# A Small Binder on the Face of FixJ

The target is the transcriptional regulatory protein FixJ from Blastopirellula, a member of the response regulator family. The binder is a minibinder with two strands and two helices.

Target sequence: MDLQKVVYVLDDDPVARASLVAVVQSLGYPALEYESAEAFLQQFDPTRRGCVVSDVQMGGISGVELVQQLQQRDLNLPVVVVTGFADIKLAVSAMQAGAITFLEKIGRAGEIAEAIQKAMDCEEARYQAVAERDDYRTRIDSLSADERDVLVRVLDGKPNKVIKKELDIGLRTAELRRANVMRKMGARSLAELVRMTLVAGVTHPAPEAAEVPHQQQQAKAS

Starting binder sequence: SGGYLVLVFEYNGKVVIKEVDTGIMTPEEIENMFREVVDELDIDSEEVYRELRKLFNKIIRIVENR

Predicted structure:
Amino acid sequence: MDLQKVVYVLDDDPVARASLVAVVQSLGYPALEYESAEAFLQQFDPTRRGCVVSDVQMGGISGVELVQQLQQRDLNLPVVVVTGFADIKLAVSAMQAGAITFLEKIGRAGEIAEAIQKAMDCEEARYQAVAERDDYRTRIDSLSADERDVLVRVLDGKPNKVIKKELDIGLRTAELRRANVMRKMGARSLAELVRMTLVAGVTHPAPEAAEVPHQQQQAKAS
Amino acid sequence: SGGYLVLVFEYNGKVVIKEVDTGIMTPEEIENMFREVVDELDIDSEEVYRELRKLFNKIIRIVENR
């Protein structure tokens, strides 16, 4: 990762927002501030990795509803929602002494920092899962049409003798294409190949019509 | 995949952190989490209970409507 992840801090109260920024900065992340979820959604760079921190009492869209809107846009931005039942009037009155002093007074700075780290761990895991899926999709896309025909049959557990017959090819051709599939996929086993194709979201398509013997009357589930 | 929440609850000096994945969790799991939060925070106010209930109902609706 070349770009440092950012924390978007959303709060319509500038003093409360400064308190959250101080926590974010104590973790070593850059903070980008917004007065509302609406302003954030209009202005943020959706390609930048990170998470959102939102206090409970934003005007307009709540932090929970923001999660729904980010999900609808297919964005990987976890949301930390901080909700407390402490007296908000005390919080507002005390904030002129300093942003971090408010959070220390109510005992939440460490827990908010932990929540941000949990959100960042989730973001990282989801980012890596998408990267893995895209990598495997690229490998599948690198296969020729002939190699994809073989891939389908290898995933069904068929030996080269069956593959050659179903595709009307020579045994050596079936062997070479199977080897090429395994090599291009980077799979060292059938189990690895199956896992890669499941991660990529490739299902086993139905066999070609020539591959389904109409005259065999064997018991089959499905 | 923007269906991830980290909820930080504070009540009477106690803090509880809960993680919600709205893409994979069920309404029953969210309801169980509500009960855990009430128990772990020792919620003793009907008004606070009602506010927590409202929040968790919003999360349940998001999960039900995905």

No measured affinities stood behind any comparison here; structures and outcomes alike were computed predictions.

The site combined a greasy strand, Val79 to Val82, with helices carrying both hydrophobic residues (Val64, Val67, Ala115) and charged ones (Glu111, Glu114, Lys118, Arg126). In the starting model, the binder's strand 1 paired with the target's strand through backbone hydrogen bonds. Its strand 2 lay over the charged helix, and its helix 2 reached Val64, Gln68 and Phe85. Each round tried substitutions on the best design so far, called the reference.

## Strand 1, strand 2 and helix 2

Now, when it came to Y4H with L55F, predicted binding to the target got far worse, and the reference stayed as it was. Tyr4, on strand 1, had packed on the target's Pro78, Cys122 and Arg126, while Leu55, on helix 2, only grazed Val64. The variant's placement was too uncertain to read new contacts. Histidine probably offered less greasy surface than tyrosine, though L55F may have contributed.

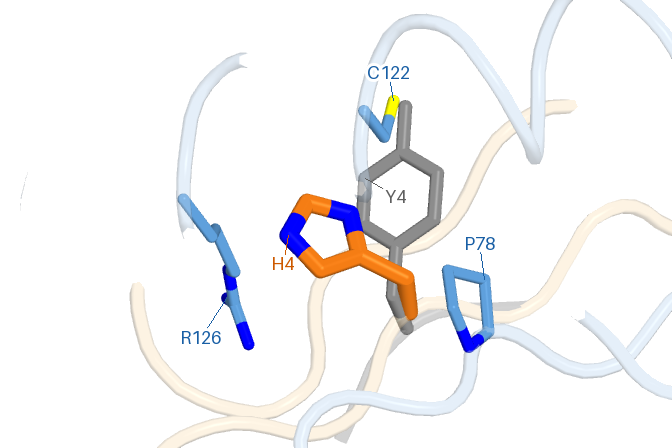
Close-up of Y4H, with the old side chain gray, the new one orange, and the target's Pro78, Cys122 and Arg126 blue. In every panel, a dashed line is a polar contact in that particular model; some don't hold up in repeat predictions, and the text doesn't count them.

The second round's E19L and V48I yielded a binder that, compared to the reference, was predicted to grip the target less firmly; neither was kept. On strand 2, Glu19 had formed a salt bridge with the target's Lys118, and on helix 2, Val48 had packed on Phe85. Leucine carries no charge, so losing that salt bridge is a likely reason, but V48I was not tested apart from it.

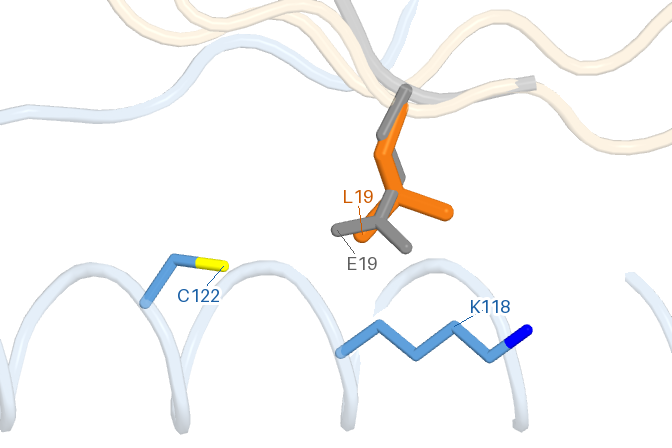
Close-up of E19L beside the target's Lys118 and Cys122.

If the binder was given L5W and I62N, it would likely bind the target much worse, so the reference did not change. Leu5 had packed on the target's Val67 from strand 1, and Ile62 on Val64 and Gln68 from helix 2. Tryptophan may have been too bulky for its spot, and asparagine too polar for its own; the round could not separate them.

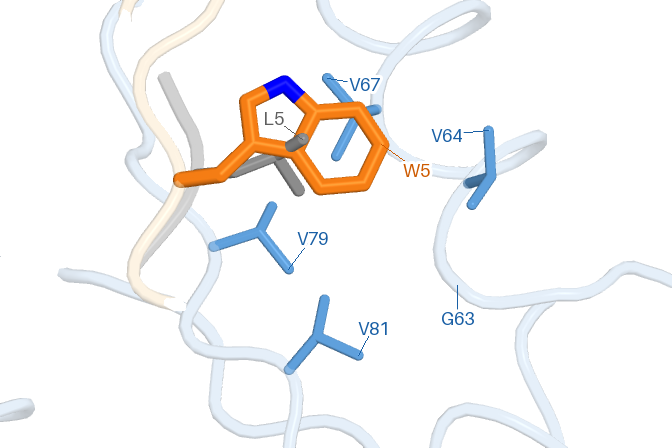
Close-up of L5W among target residues including Val64, Val67 and Val79.

## Along the two strands

The L5F, I17V variant was predicted to lose much of its affinity for the target, and the earlier reference remained. Leu5 was the residue against Val67; Ile17, on strand 2, had packed on the target's Glu111, Glu114 and Lys118. Phenylalanine is bulkier than leucine and valine smaller than isoleucine, so either change in size might have disturbed the fit.

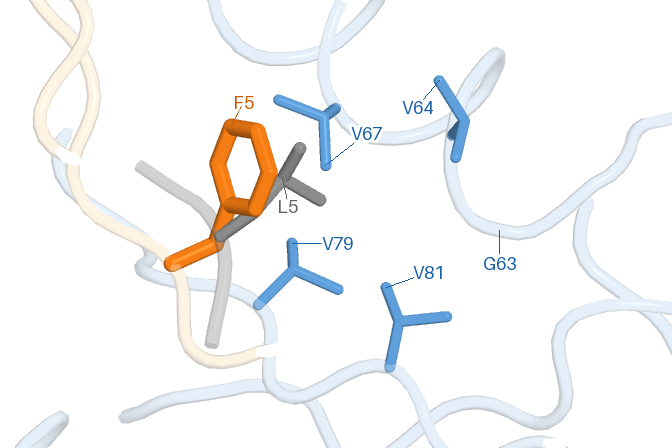
Close-up of L5F among target residues including Val64, Val67 and Val79.

In the L5K, E10R variant, the modelled interaction with the target was severely weakened, and neither substitution was carried forward. Leu5 sat against hydrophobic Val67, a poor setting for lysine's charge. Glu10, at the far end of strand 1, had packed on the target's Arg108, so arginine there probably set two positive charges near each other.

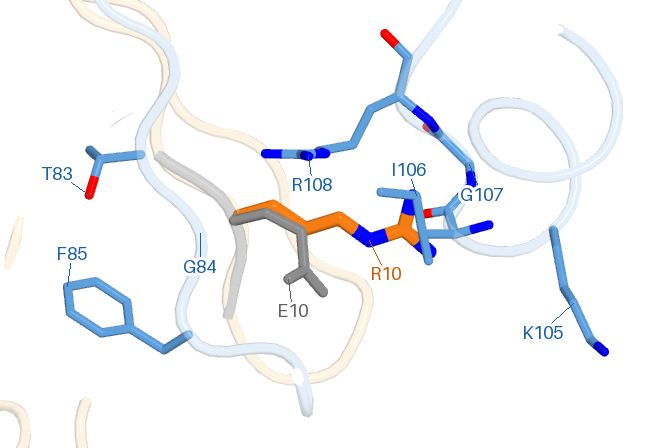
Close-up of E10R, laid onto the earlier design's pose, near the target's Thr83, Phe85 and Arg108.

Now, when it came to Y4W with V8M, predicted binding got far worse, leaving the reference in place. Tyr4 had both its packing and a backbone pairing with the target's Val79; Val8 had paired through its backbone with Val81 and Thr83. Tryptophan kept an aromatic ring but was larger, which may not have suited the space beside Pro78 and Cys122. The effect of V8M remained unknown.

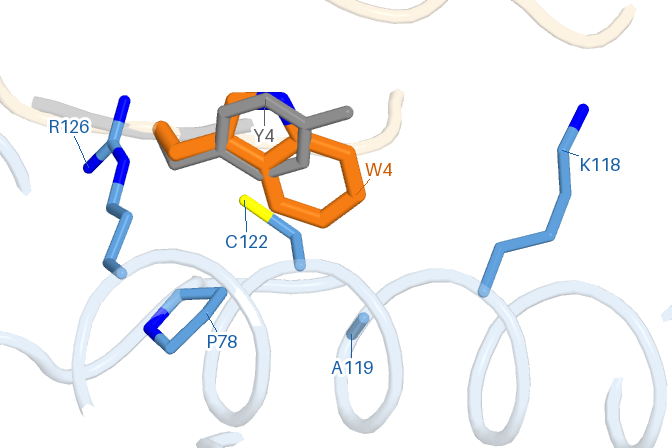
Close-up of Y4W near target residues including Pro78, Cys122 and Arg126.

Y4S and I17S yielded a binder that, compared to the reference, was expected to grip the target far less firmly, and both were dropped. Tyr4 and Ile17 had each covered several target residues, Tyr4 around Cys122 and Ile17 around Glu114. Serine is small and polar, so both sites probably lost packing surface.

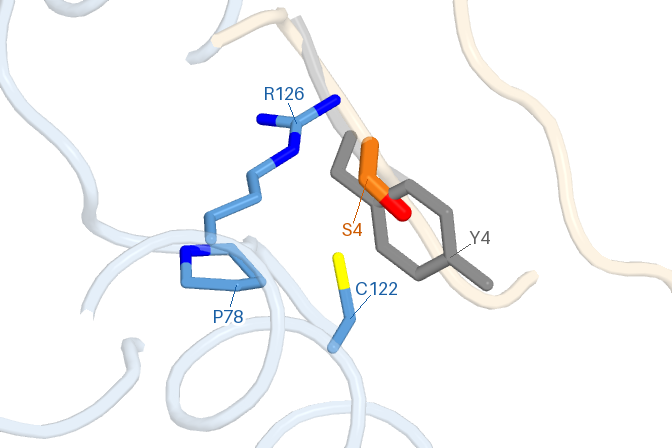
Close-up of Y4S, laid onto the earlier design's pose, near the target's Pro78, Cys122 and Arg126.

## The loop before strand 1 and the strand ends

If the binder was given G2Y and V15N, it would likely bind the target much worse; the reference stood. Gly2, in the opening loop, had come only lightly against the target's Gln71 and Arg126, while Val15, on strand 2, had packed on Glu111. A large ring in place of glycine may have crowded the loop, but V15N also removed a hydrophobic side chain.

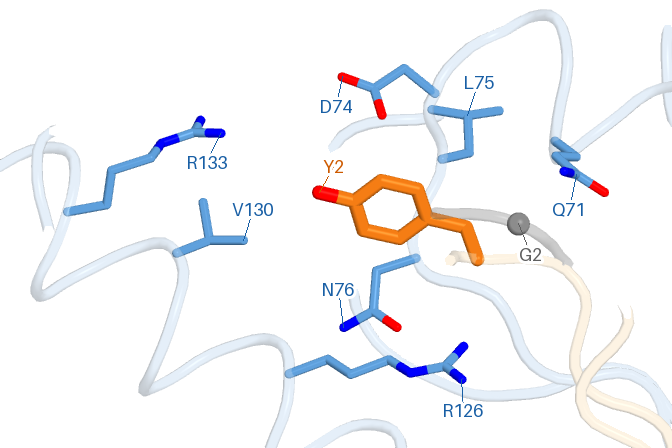
Close-up of G2Y near target residues including Gln71 and Arg126.

The F9K, E10L variant was predicted to lose much of its affinity for the target, and the reference was retained. Phe9, on strand 1, had packed on the target's Thr83, and its neighbour Glu10 on Arg108. Lysine replaced a greasy ring with a flexible charged chain, a plausible cause of the loss, though E10L could have shared in it.

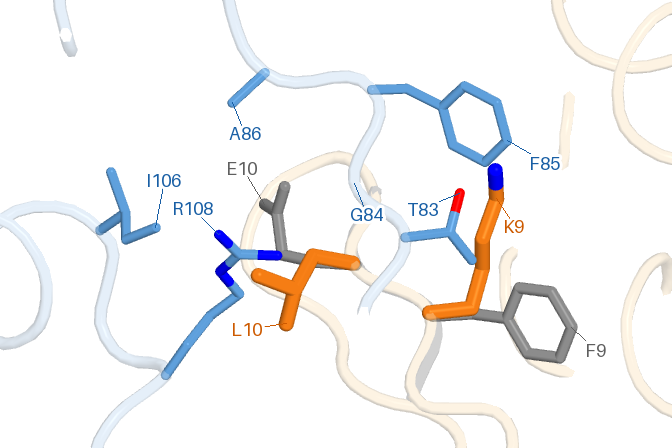
Close-up of F9K and E10L, laid onto the earlier design's pose, near target residues including Thr83, Phe85 and Arg108.

## Strand 2 and its neighbours

In the I17L, I62M variant, the modelled interaction with the target was preserved, at about the reference's level, so the reference was not replaced. Leu17 still packed on the target's Glu114 and Lys118, exchanging Glu111 for Ala115. Met62 kept Val64 and Gln68 and added Val67, while the hydrogen bond from the binder's Thr22 to Gln71 disappeared. Both new side chains were hydrophobic and of similar bulk to the old ones, which probably kept the packing intact.

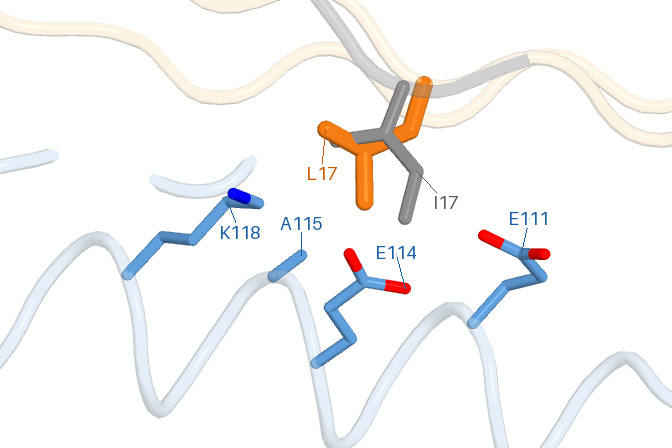
Close-up of I17L near the target's Glu111, Glu114, Ala115 and Lys118.

Now, when it came to V15Y with D21W, predicted binding got far worse, and the reference held its place. Val15 had packed on the target's Glu111, and Asp21, further along strand 2, had formed a salt bridge with Arg126. Tryptophan has no charge to keep that salt bridge, and tyrosine is much bulkier than valine; either could have mattered.

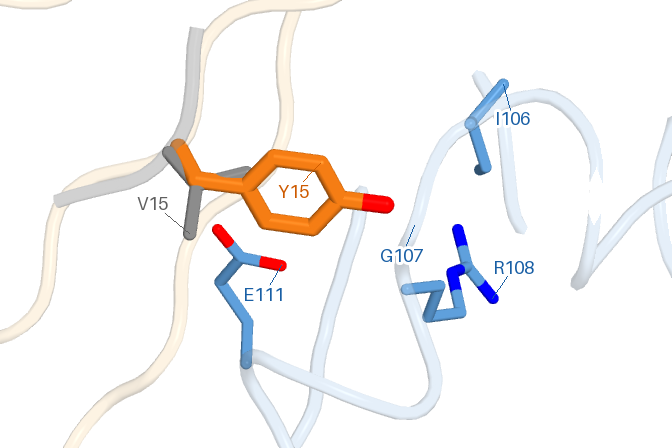
Close-up of V15Y near target residues including Arg108 and Glu111.

L5V and L7R yielded a binder that, compared to the reference, was predicted to grip the target far less firmly, so neither was kept. On strand 1, Leu5 had packed on the target's Val67 and Leu7 on Val81. Valine shortened the first contact, and arginine brought charge to a greasy strand; the second looks the harsher change, but the pair was tested only together.

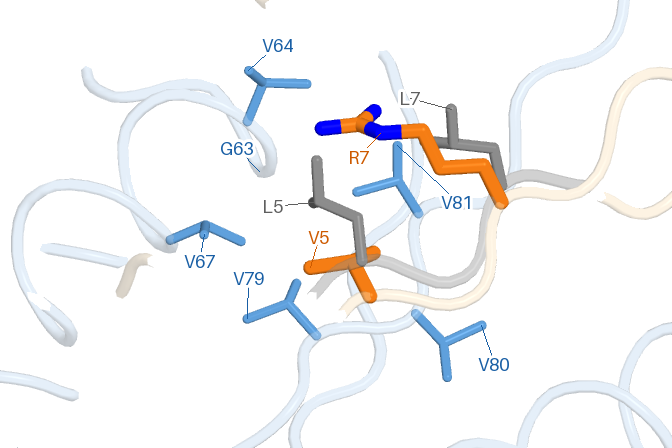
Close-up of L5V and L7R, laid onto the earlier design's pose, near target residues including Val67, Val79 and Val81.

## Position 9 and the helices

If the binder was given F9L and D44T, it would likely bind the target better, and this pair became the new reference. Leu9 made less contact with the target's Thr83 than Phe9 had, and position 44, in a loop, had no steady target contact before or after. Elsewhere, the binder's Glu51 came to pack on Phe85. These contacts do not clearly explain the gain, and neither substitution can claim it alone.

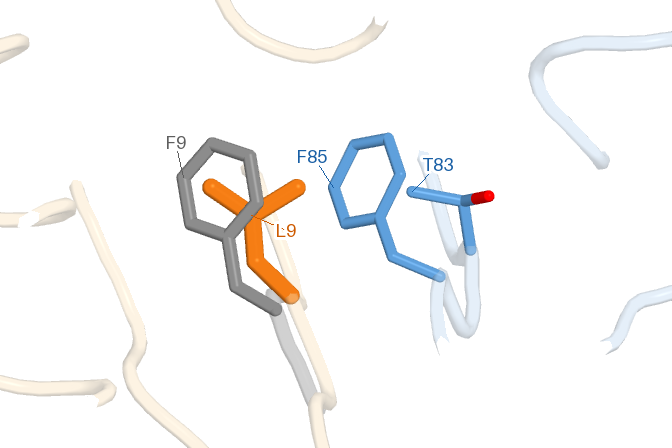
Close-up of F9L near the target's Thr83 and Phe85.

The E29D, L52N variant, built on that reference, was predicted to gain a great deal of affinity for the target, and it became the reference in turn. Asp29, on helix 1, touched nothing on the target, as Glu29 had not. Asn52, on helix 2, gave up Leu52's packing on Phe85, and Glu51 lost its contact there too. Meanwhile, the binder's Leu5 and Ile59 gained packing on Val64, and Val8 an extra backbone hydrogen bond to Thr83. A slightly resettled binder is one possible reading, but the contacts do not settle the cause.

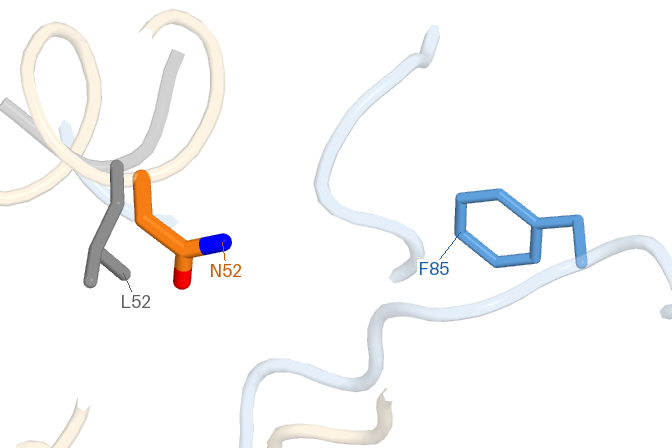
Close-up of L52N near the target's Phe85.

In the E19Q, L55Q variant, the modelled interaction with the target was severely weakened, and the reference kept its place. Glu19 still held its salt bridge with the target's Lys118, and Leu55 now packed on Val64. Glutamine is neutral, so it could not keep the salt bridge, and it is more polar than leucine beside a valine. Either loss might explain the fall.

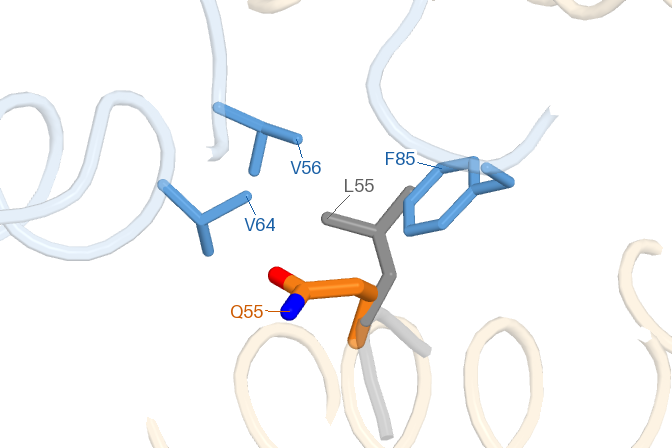
Close-up of L55Q near the target's Val56, Val64 and Phe85.

## The end of strand 1 and the chain's last residue

Now, when it came to E10P with R66Q, predicted binding stayed about where it was, and the reference was not replaced. Glu10 had a salt bridge with the target's Arg108 but also sat near the like charge of Asp87. Pro10 lost both and packed on Thr83 and Arg108. Gln66 gained a hydrogen bond to Gln71, while Leu7's packing on Val81 and Thr22's hydrogen bond to Gln71 were lost. These gains and losses may roughly have balanced.

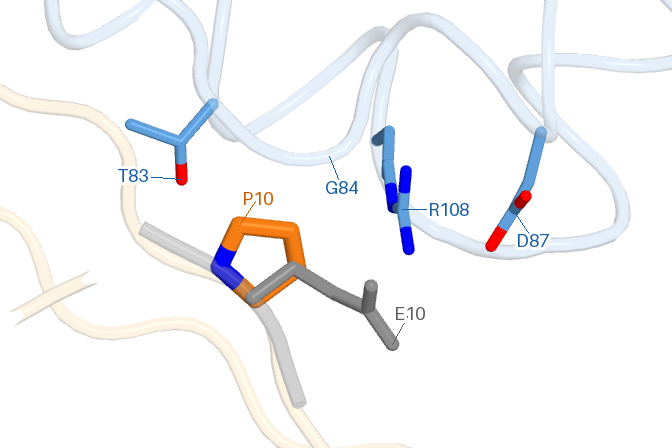
Close-up of E10P near the target's Thr83, Gly84, Asp87 and Arg108.

The best design overall therefore carried F9L, D44T, E29D and L52N, and was predicted to bind far better than the starting one.

Final binder sequence: SGGYLVLVLEYNGKVVIKEVDTGIMTPEDIENMFREVVDELDITSEEVYRENRKLFNKIIRIVENR

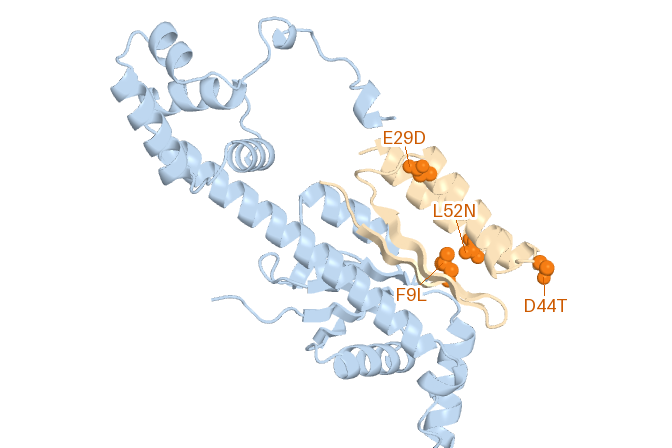
The whole final complex, with the target pale blue, the binder pale orange, and the side chains that differ from the start shown as orange spheres.

## What this target wants from a binder

The predictions favored a strand that pairs, backbone to backbone, with the target's Val79, Val81 and Thr83. Along it, Tyr4 and Leu5 looked like positions to keep: histidine, tryptophan and serine at 4, and tryptophan, phenylalanine, lysine and valine at 5, all appeared in losing pairs. Leu7 suited greasy Val81, and arginine there fell with its partner.

On strand 2, position 17 favored a larger hydrophobic side chain: leucine held level, while valine and serine appeared in falls. Glu19 and Asp21 matched the target's Lys118 and Arg126, and every neutral replacement tried there came with a loss. On helix 2, Leu55 and a hydrophobic residue at 62 were the safer choices beside Val64.

Other positions had more room. Leucine at 9 and asparagine at 52 belonged to improving pairs, so packing on Phe85 from position 52 seemed dispensable. Glu10's salt bridge also seemed replaceable, since proline held level alongside R66Q. The choices to avoid were charge against the valines, added positive charge near Arg108, and lost negative charge opposite Lys118 or Arg126. Because substitutions always came in pairs, each lesson remains a prediction best tested one change at a time.